# Fitting a minibinder to YbaB

Our target was YbaB, a conserved DNA-binding protein from Saccharopolyspora.

Target sequence: MAQPSERVQEMMRKFEEQAAQAGRLRERMQEIRGTARSADGSVSVTVAPSGAVLDLQLTAAATRQPHSSLQQSIMTAIREATQDAAQQMDETVTPVLGDRAEQFKSAFNAHTPAAPTAPPAPPRADDDDDFSDGSFLR

The site ran along the target's first helices, across later helical residues such as M89 and F104, and into its proline-rich tail. We began with a three-helix binder of 71 residues.

Starting binder: GILNSIFNILKKINFSSEFQDLFTEVRDFLDEADDDDDDDDDREIRRQLARAASQVAREILSILSIFLFRS

Modelled complex:
Amino acid sequence: MAQPSERVQEMMRKFEEQAAQAGRLRERMQEIRGTARSADGSVSVTVAPSGAVLDLQLTAAATRQPHSSLQQSIMTAIREATQDAAQQMDETVTPVLGDRAEQFKSAFNAHTPAAPTAPPAPPRADDDDDFSDGSFLR
Amino acid sequence: GILNSIFNILKKINFSSEFQDLFTEVRDFLDEADDDDDDDDDREIRRQLARAASQVAREILSILSIFLFRS
């Protein structure tokens, strides 16, 4: 039998491993970039997985267009880059979560009929006193 | 309490089987330590475990937020 301090150290190590595994997936997801170019190649867009535009590159040819044509090319490139990021997100997440992703969707929809939103913030560590045996049973 | 609520959510997500085993191990450990209440070391251990669990929860909830928000 492991000593009590060794059990705690082992549990802490296991938590660190779980956090590291989750952190590596989060980093891979955050590193995803969607990209697109306009049909004539004069507009290039890079977006984050959220759809936030991270980079917009225009050639000199782009600035010689009427502004309305340039606006349309930019909006189309943003839309296509966003679709590219979404595709990469699906390809990244599906192998890791697989059936778990479907189980989560089902459980989440049963408790929250509205469209999915950002999850609530995690609780603070100082609120964990409820894990004590006396408080838990009461 | 709040820690139980987070563990219930994380259990349903089932991010890894090792996390489910860890949750059970933590609960068993805390049940075994109930006779030593009022110990400063016991309070510190509970705080450390809660902080570690919160770190895991933050990472997993961030993953879910990214995945769900994009759809």

All structures here were computed, so every effect on binding is a prediction and not a measurement. Each design was compared with the baseline, the best binder up to that point.

## The binder's two ends

We started with N4M and D31H. Binder N4, in helix 1, had rested on target F131, while D31, in helix 2, had no stable partner. The prediction: essentially no change in binding. Neither new residue held a contact, the pose moved, and we kept the starting baseline.

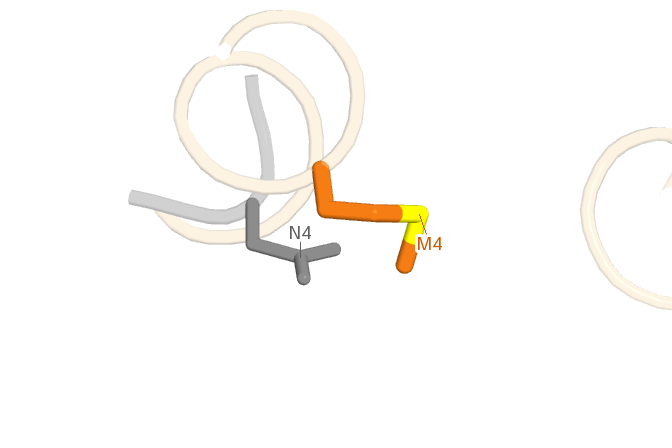
N4M, with the old binder overlaid on the new pose, old side chain gray and new orange; target residues, blue in these close-ups, are too distant to appear. Only one of the repeated predictions is pictured each time, with dashes for its possible hydrogen bonds; a bond that most other predictions lack is treated as absent in the text.

Next came L64K and S65R in helix 3, where L64 had packed against target F104 and S65 had been free. With this pair, predicted binding came out stronger, giving a new baseline. K64 lay against target F108, as did binder I13 and I60, and the backbone of binder F15 gained a hydrogen bond to target R100. Lysine's long chain may suit an aromatic neighbor, although the two substitutions were not separated.

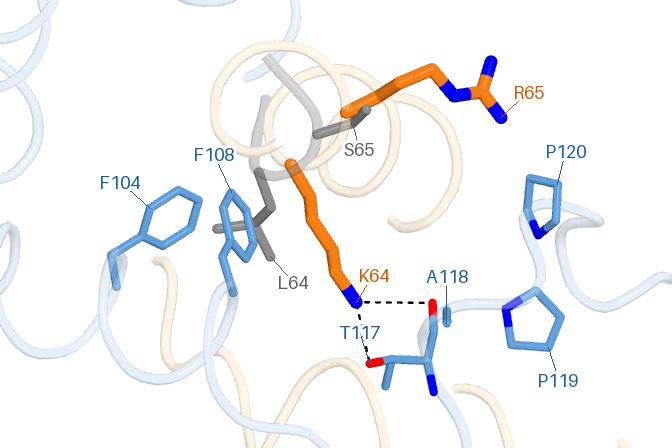
L64K and S65R near target F104, F108 and T117 to P120.

The following design combined I6Y, R46A, I63V and R70H. Binder I6 and R46 had no regular partners, but I63 sat among target A22, L25, R26, M29 and F104, and R70 formed a salt bridge with target D90. The predicted effect on binding was strongly unfavorable. No reliable pose emerged; mostly neutral histidine might have forfeited the salt bridge, but the cause remained open.

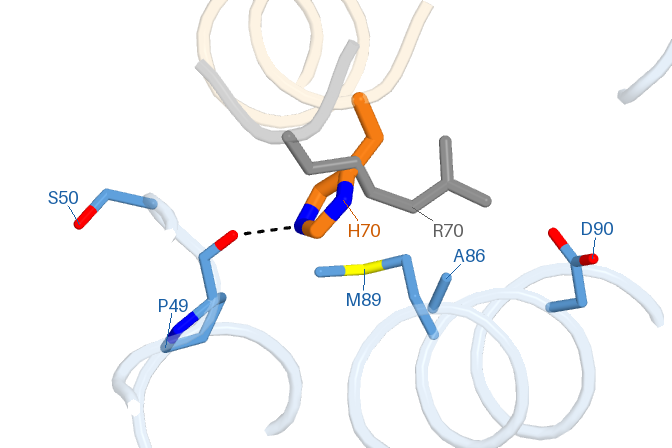
R70H beside target A86, M89 and D90.

## Helices 2 and 3 along the target's helices

We turned to F29W and R43K. Binder F29 had covered target P4, R7, V8 and M11, while R43 made no lasting contact. When the pair was modeled, the complex was destabilized. W29 kept only V8 and M11, and target R7 traded its salt bridge from binder E32 to E25. The larger ring may have crowded this patch.

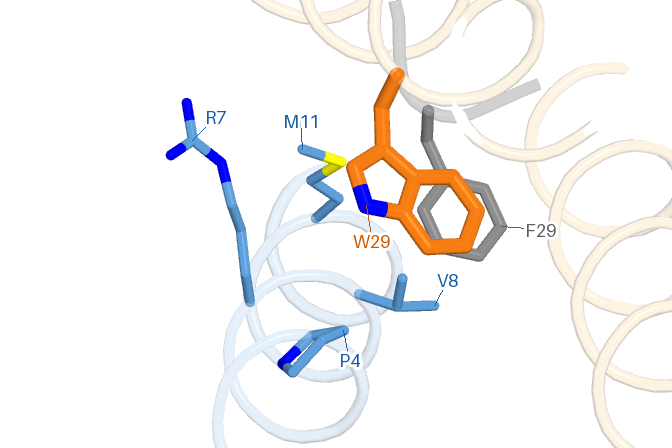
F29W against target P4, R7, V8 and M11.

Then came F15N, E32V, I66L and R70K. Binder F15, in the first loop, had touched target Q21, A22 and L97, and I66 had touched M29 and M89. Binder E32 and R70 paired with target R7 and D90. This set was expected to weaken the complex greatly. The pose was uncertain, though losing both an aromatic contact and a charge pair was a plausible cause.

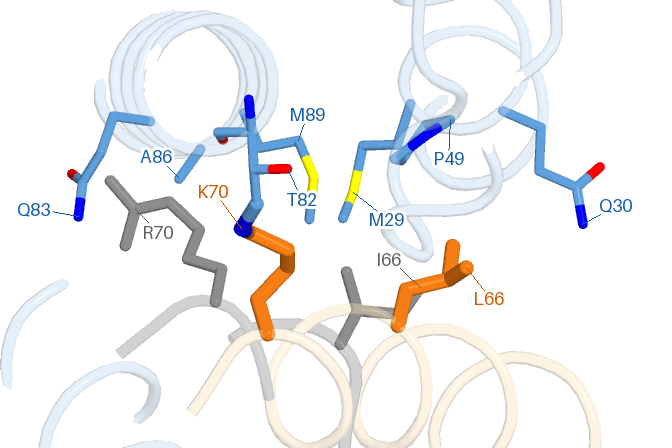
R70K and I66L near target M29, Q30, A86 and M89.

Another design paired L3K, at a binder position then without a steady partner, with I63E, in the patch around target L25 and M29. In terms of binding, these presumably made it far inferior to the baseline. It had no dependable pose. Burying a carboxylate among largely nonpolar side chains would probably be costly.

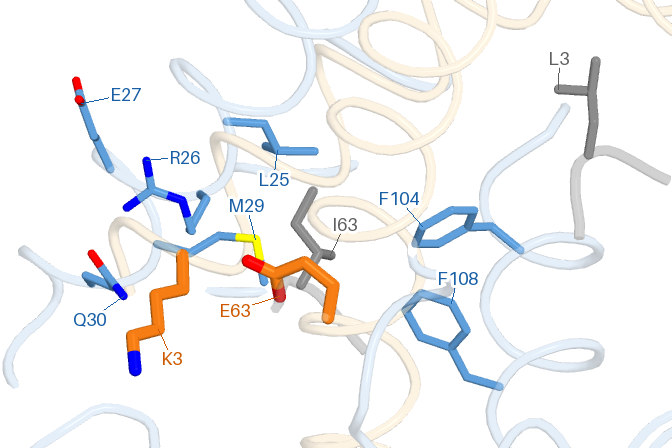
I63E and L3K overlaid on the earlier pose, with target L25, R26, M29 and F104.

Next were S16F, R47L, S62A and R70E. Binder S16 had hydrogen-bonded to target Q18, S62 had touched R26, and R70 had paired with D90; R47 was unengaged. The prediction: a worse binder. Its placement was doubtful, but phenylalanine cannot replace serine's hydrogen bond, and E70 could have repelled D90.

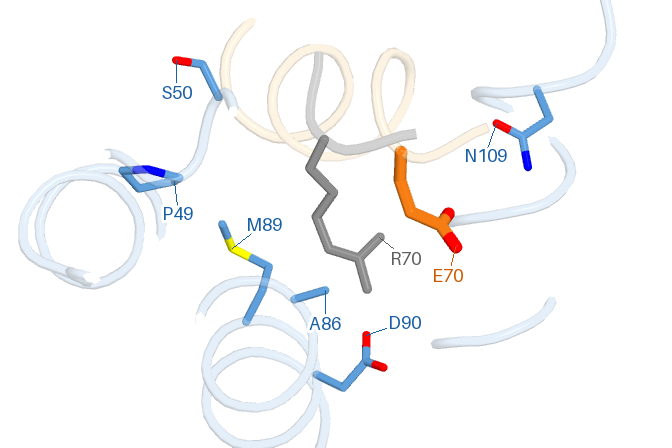
R70E overlaid on the earlier pose, near target M89 and D90.

Of the binder positions in L3A, R43N, R51K and I63A, only I63 had gripped the target, around L25 and M29. With these substitutions, computed binding came out much weaker than the baseline's. No trustworthy pose was found; alanine may have been too small to fill that patch.

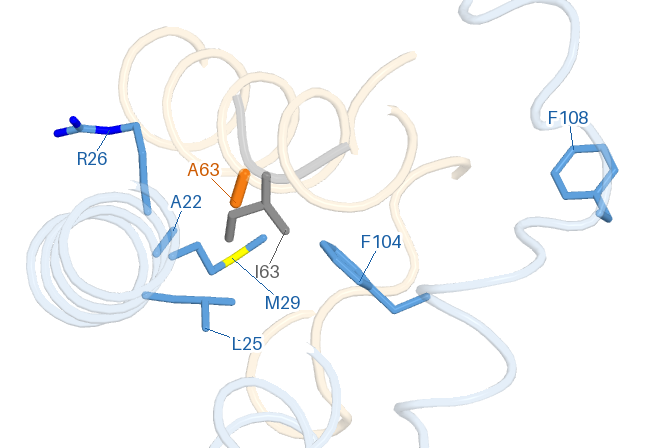
I63A amid target A22, L25, R26, M29 and F104.

We then tried L49E, R58Y, S62I and K64E, all in helix 3. L49 had packed on target M12 and F15, S62 on R26, and K64 on F108, while R58 was free. The predicted verdict was heavily unfavorable. The model could not place this binder with confidence. Putting acids against two hydrophobic surfaces was a likely liability.

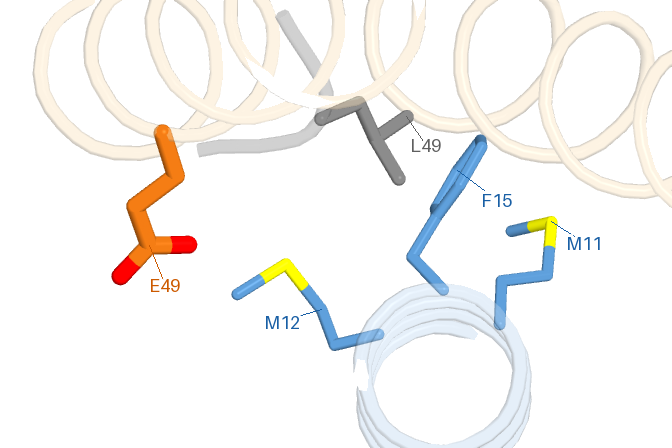
L49E overlaid on the earlier pose, facing target M11, M12 and F15.

I2T and L3V altered the start of helix 1, where neither original residue had a persistent partner in the baseline. When they were modeled, the complex lost stability. The new residues made no steady contacts either, but the pose shifted and binder I13 left target F108. The local contacts did not explain this.

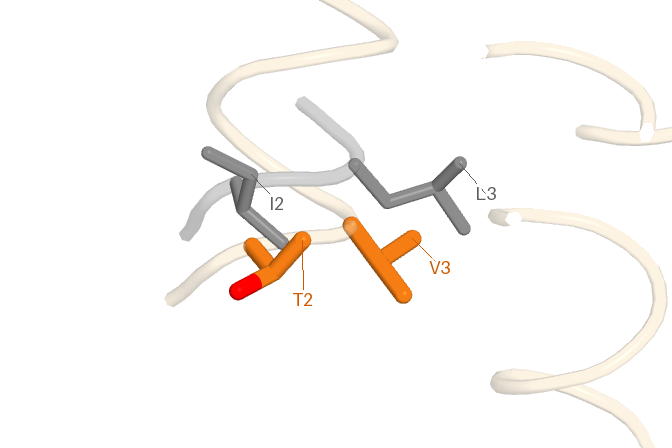
I2T and L3V, with the old binder overlaid on the new pose and no target residue close enough to draw.

I6P and F29I replaced a noncontacting residue in helix 1 and the ring covering target P4, R7, V8 and M11. They were expected to weaken the complex severely. No convincing pose remained. Proline could have disrupted the helix, and isoleucine lacks a flat aromatic face; either might have mattered.

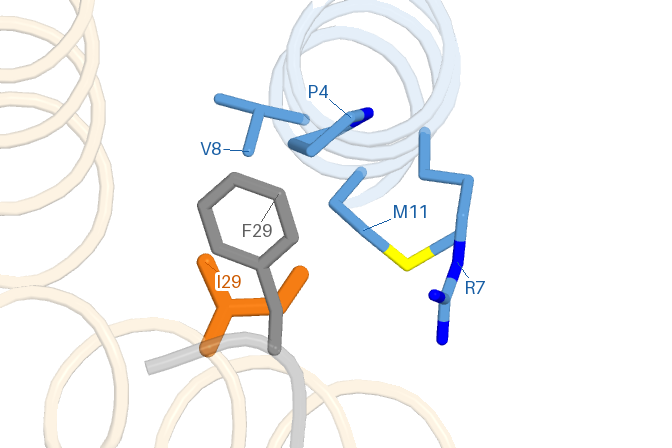
F29I near target P4, R7, V8 and M11.

## Around target F15 and F108

Now consider F19L and K64R. Binder F19 had leaned on target F15 and Q18, and K64 on target F108. The pair presumably made a binder superior to the baseline, and we carried both forward. L19 kept the same partners, while R64 still packed on F108 and added hydrogen bonds to its backbone and to target N109. Arginine's broad, hydrogen-donating tip probably helped, though it was not tested alone.

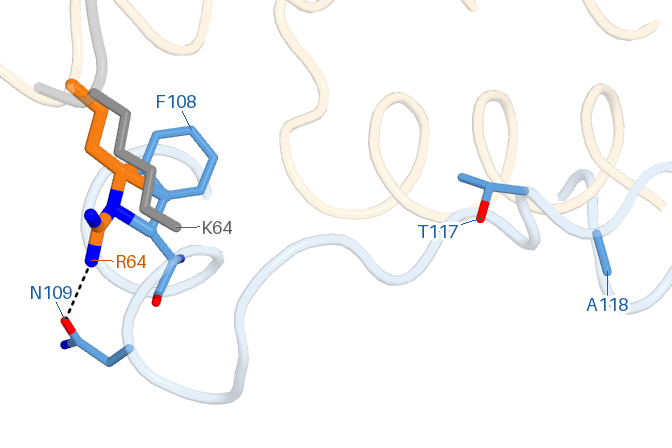
K64R beside target F108, N109, T117 and A118.

Next came L3F and L49T. Binder L3 had only grazed target F131, whereas L49 packed on target M11 and F15. The prediction: a poorer binder. The pose shifted, F3 found no stable partner, and T49 merely brushed target M12. Threonine was probably too short and polar for this surface.

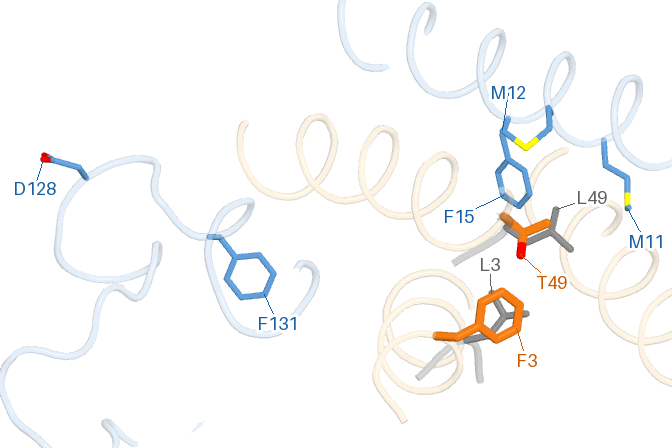
L49T and L3F with target M11, M12, F15 and F131.

S5L and L22I changed a free position in helix 1 and a helix 2 leucine lying on target M11, K14 and F15. With them, modeled binding came out about equal to the baseline, which we retained. L5 stayed unengaged, and I22 lost M11 but kept the others, apparently enough hydrophobic cover.

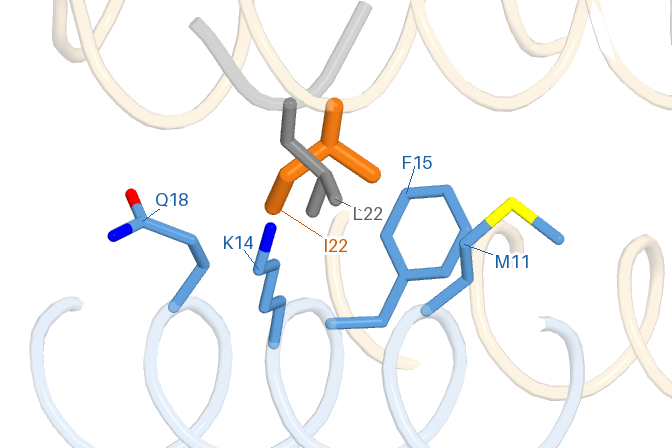
L22I against target M11, K14, F15 and Q18.

The next design combined I13L, F29Y, Q48M and I63V. Binder I13 had touched target F104 and F108, F29 the patch from P4 to M11, Q48 target M12, and I63 the L25 and M29 patch. The predicted effect on binding was favorable, and all four entered the baseline.

The new residues kept their partners, except that Y29 let go of P4. In a shifted pose, binder I2, L3 and K12 reached target P123, F136 and F108, respectively, while R64 stopped packing on F108. Methionine may have suited M12 better than glutamine did, but no substitution could take sole credit. Valine was evidently tolerable at 63, so it need not have caused the earlier loss alongside I6Y, R46A and R70H.

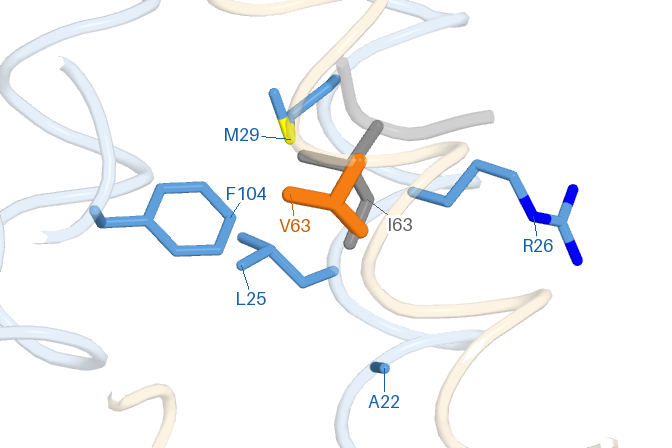
I63V among target A22, L25, R26, M29 and F104.

## Target R26, D90 and the tail

We moved to R27Q and E59W. Binder R27 had no consistent partner, while E59 touched target A19 and formed a salt bridge with R26. When these were modeled, the complex was sharply destabilized. W59 packed on target A22 and R26, but the pose moved and binder I2, L3 and N4 lost the target's tail. Added bulk seemingly could not replace the charge pair.

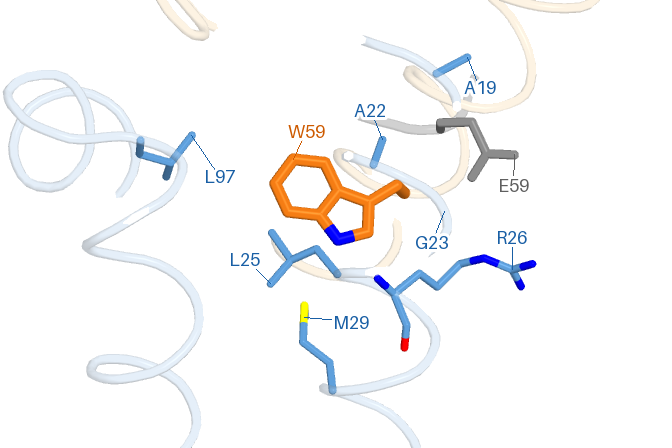
E59W near target A19, A22 and R26.

Then came S17W, L61Y, L68Y and R70M. Binder S17 had skimmed target R100, L61 had rested on A118 and P119, L68 on K105, and R70 had paired with D90. The set was expected to weaken the complex. W17 packed on R100 and M70 on target P49, A86 and M89, but neither tyrosine held a contact. Losing both leucine contacts and the salt bridge probably outweighed the new packing.

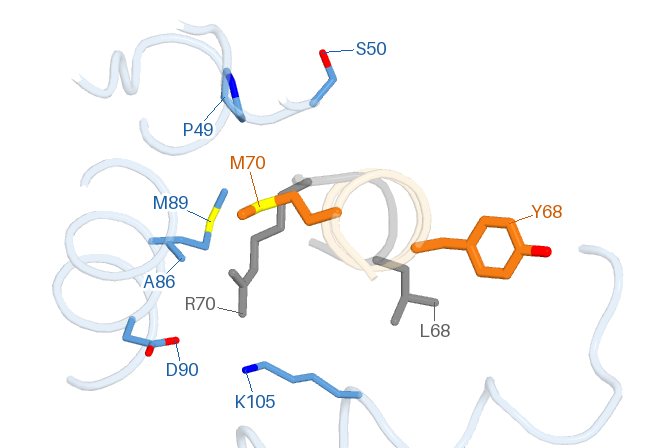
R70M and L68Y near target P49, M89, D90 and K105.

Another design joined L3Y, F15H, R46D and R51Q. Binder L3 had packed on target F136, which R46 just reached, and R51 on P122. Binder F15 had nestled among target Q21, A22, L25 and L97. These substitutions presumably left the binder far inferior to the baseline. In the altered pose, Y3 only brushed target F15 and the other three held nothing steadily. Losing the loop's hydrophobic anchor and the tail contacts may both have contributed.

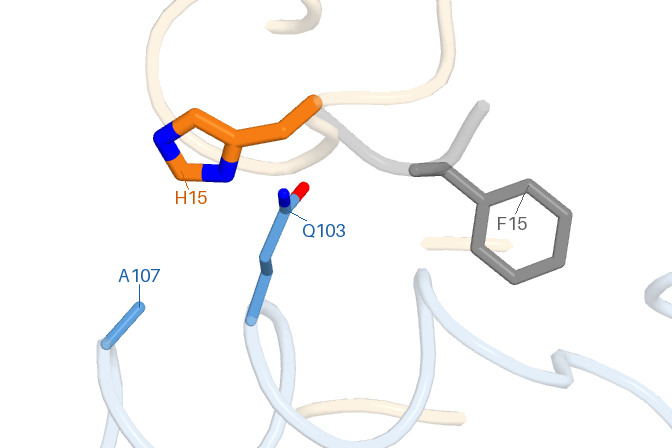
F15H, with the old binder overlaid on the new pose, near target Q103 and A107.

## The whole interface

The best design carried I13L, F19L, F29Y, Q48M, I63V, L64R and S65R. It was predicted to bind far better than the starting binder, with a confidently modeled interface.

Final binder: GILNSIFNILKKLNFSSELQDLFTEVRDYLDEADDDDDDDDDREIRRMLARAASQVAREILSVRRIFLFRS

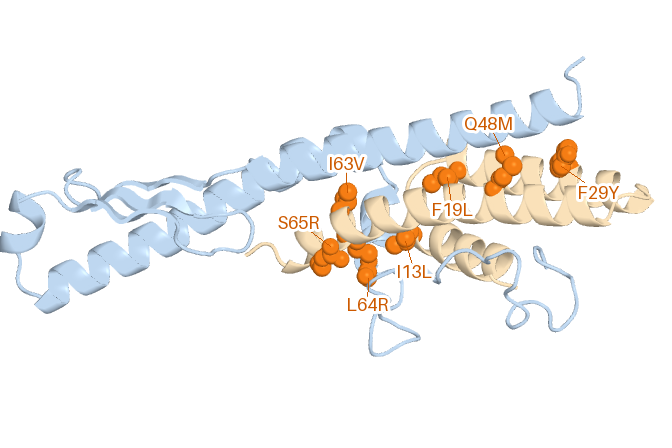
The final complex, target pale blue and binder pale orange, with side chains that differ from the start as orange spheres.

So what did this target want? Because substitutions came in groups, the lessons for single positions remain inferences. The predictions favored hydrophobic cover over target V8, M11, M12 and F15, supplied by binder L19, L22, V26, M48, L49 and a phenylalanine or tyrosine at 29. They also favored binder F15 and a branched nonpolar residue at 63 around target A22 and L25, with binder L13 against target F104 and F108.

Among polar residues, they favored a long, basic side chain at binder 64, where arginine ultimately hydrogen-bonded to the backbone of target F104, K105 and A107. Binder E32, E59 and R70 were best kept for their salt bridges to target R7, R26 and D90, and binder L3 and L61 for packing on the tail.

The predictions argued against acids at binder 49, 63 and 64, polar replacements for binder F15, shrinking 49 to threonine or 63 to alanine, tryptophan at 29 or 59, and proline within helix 1.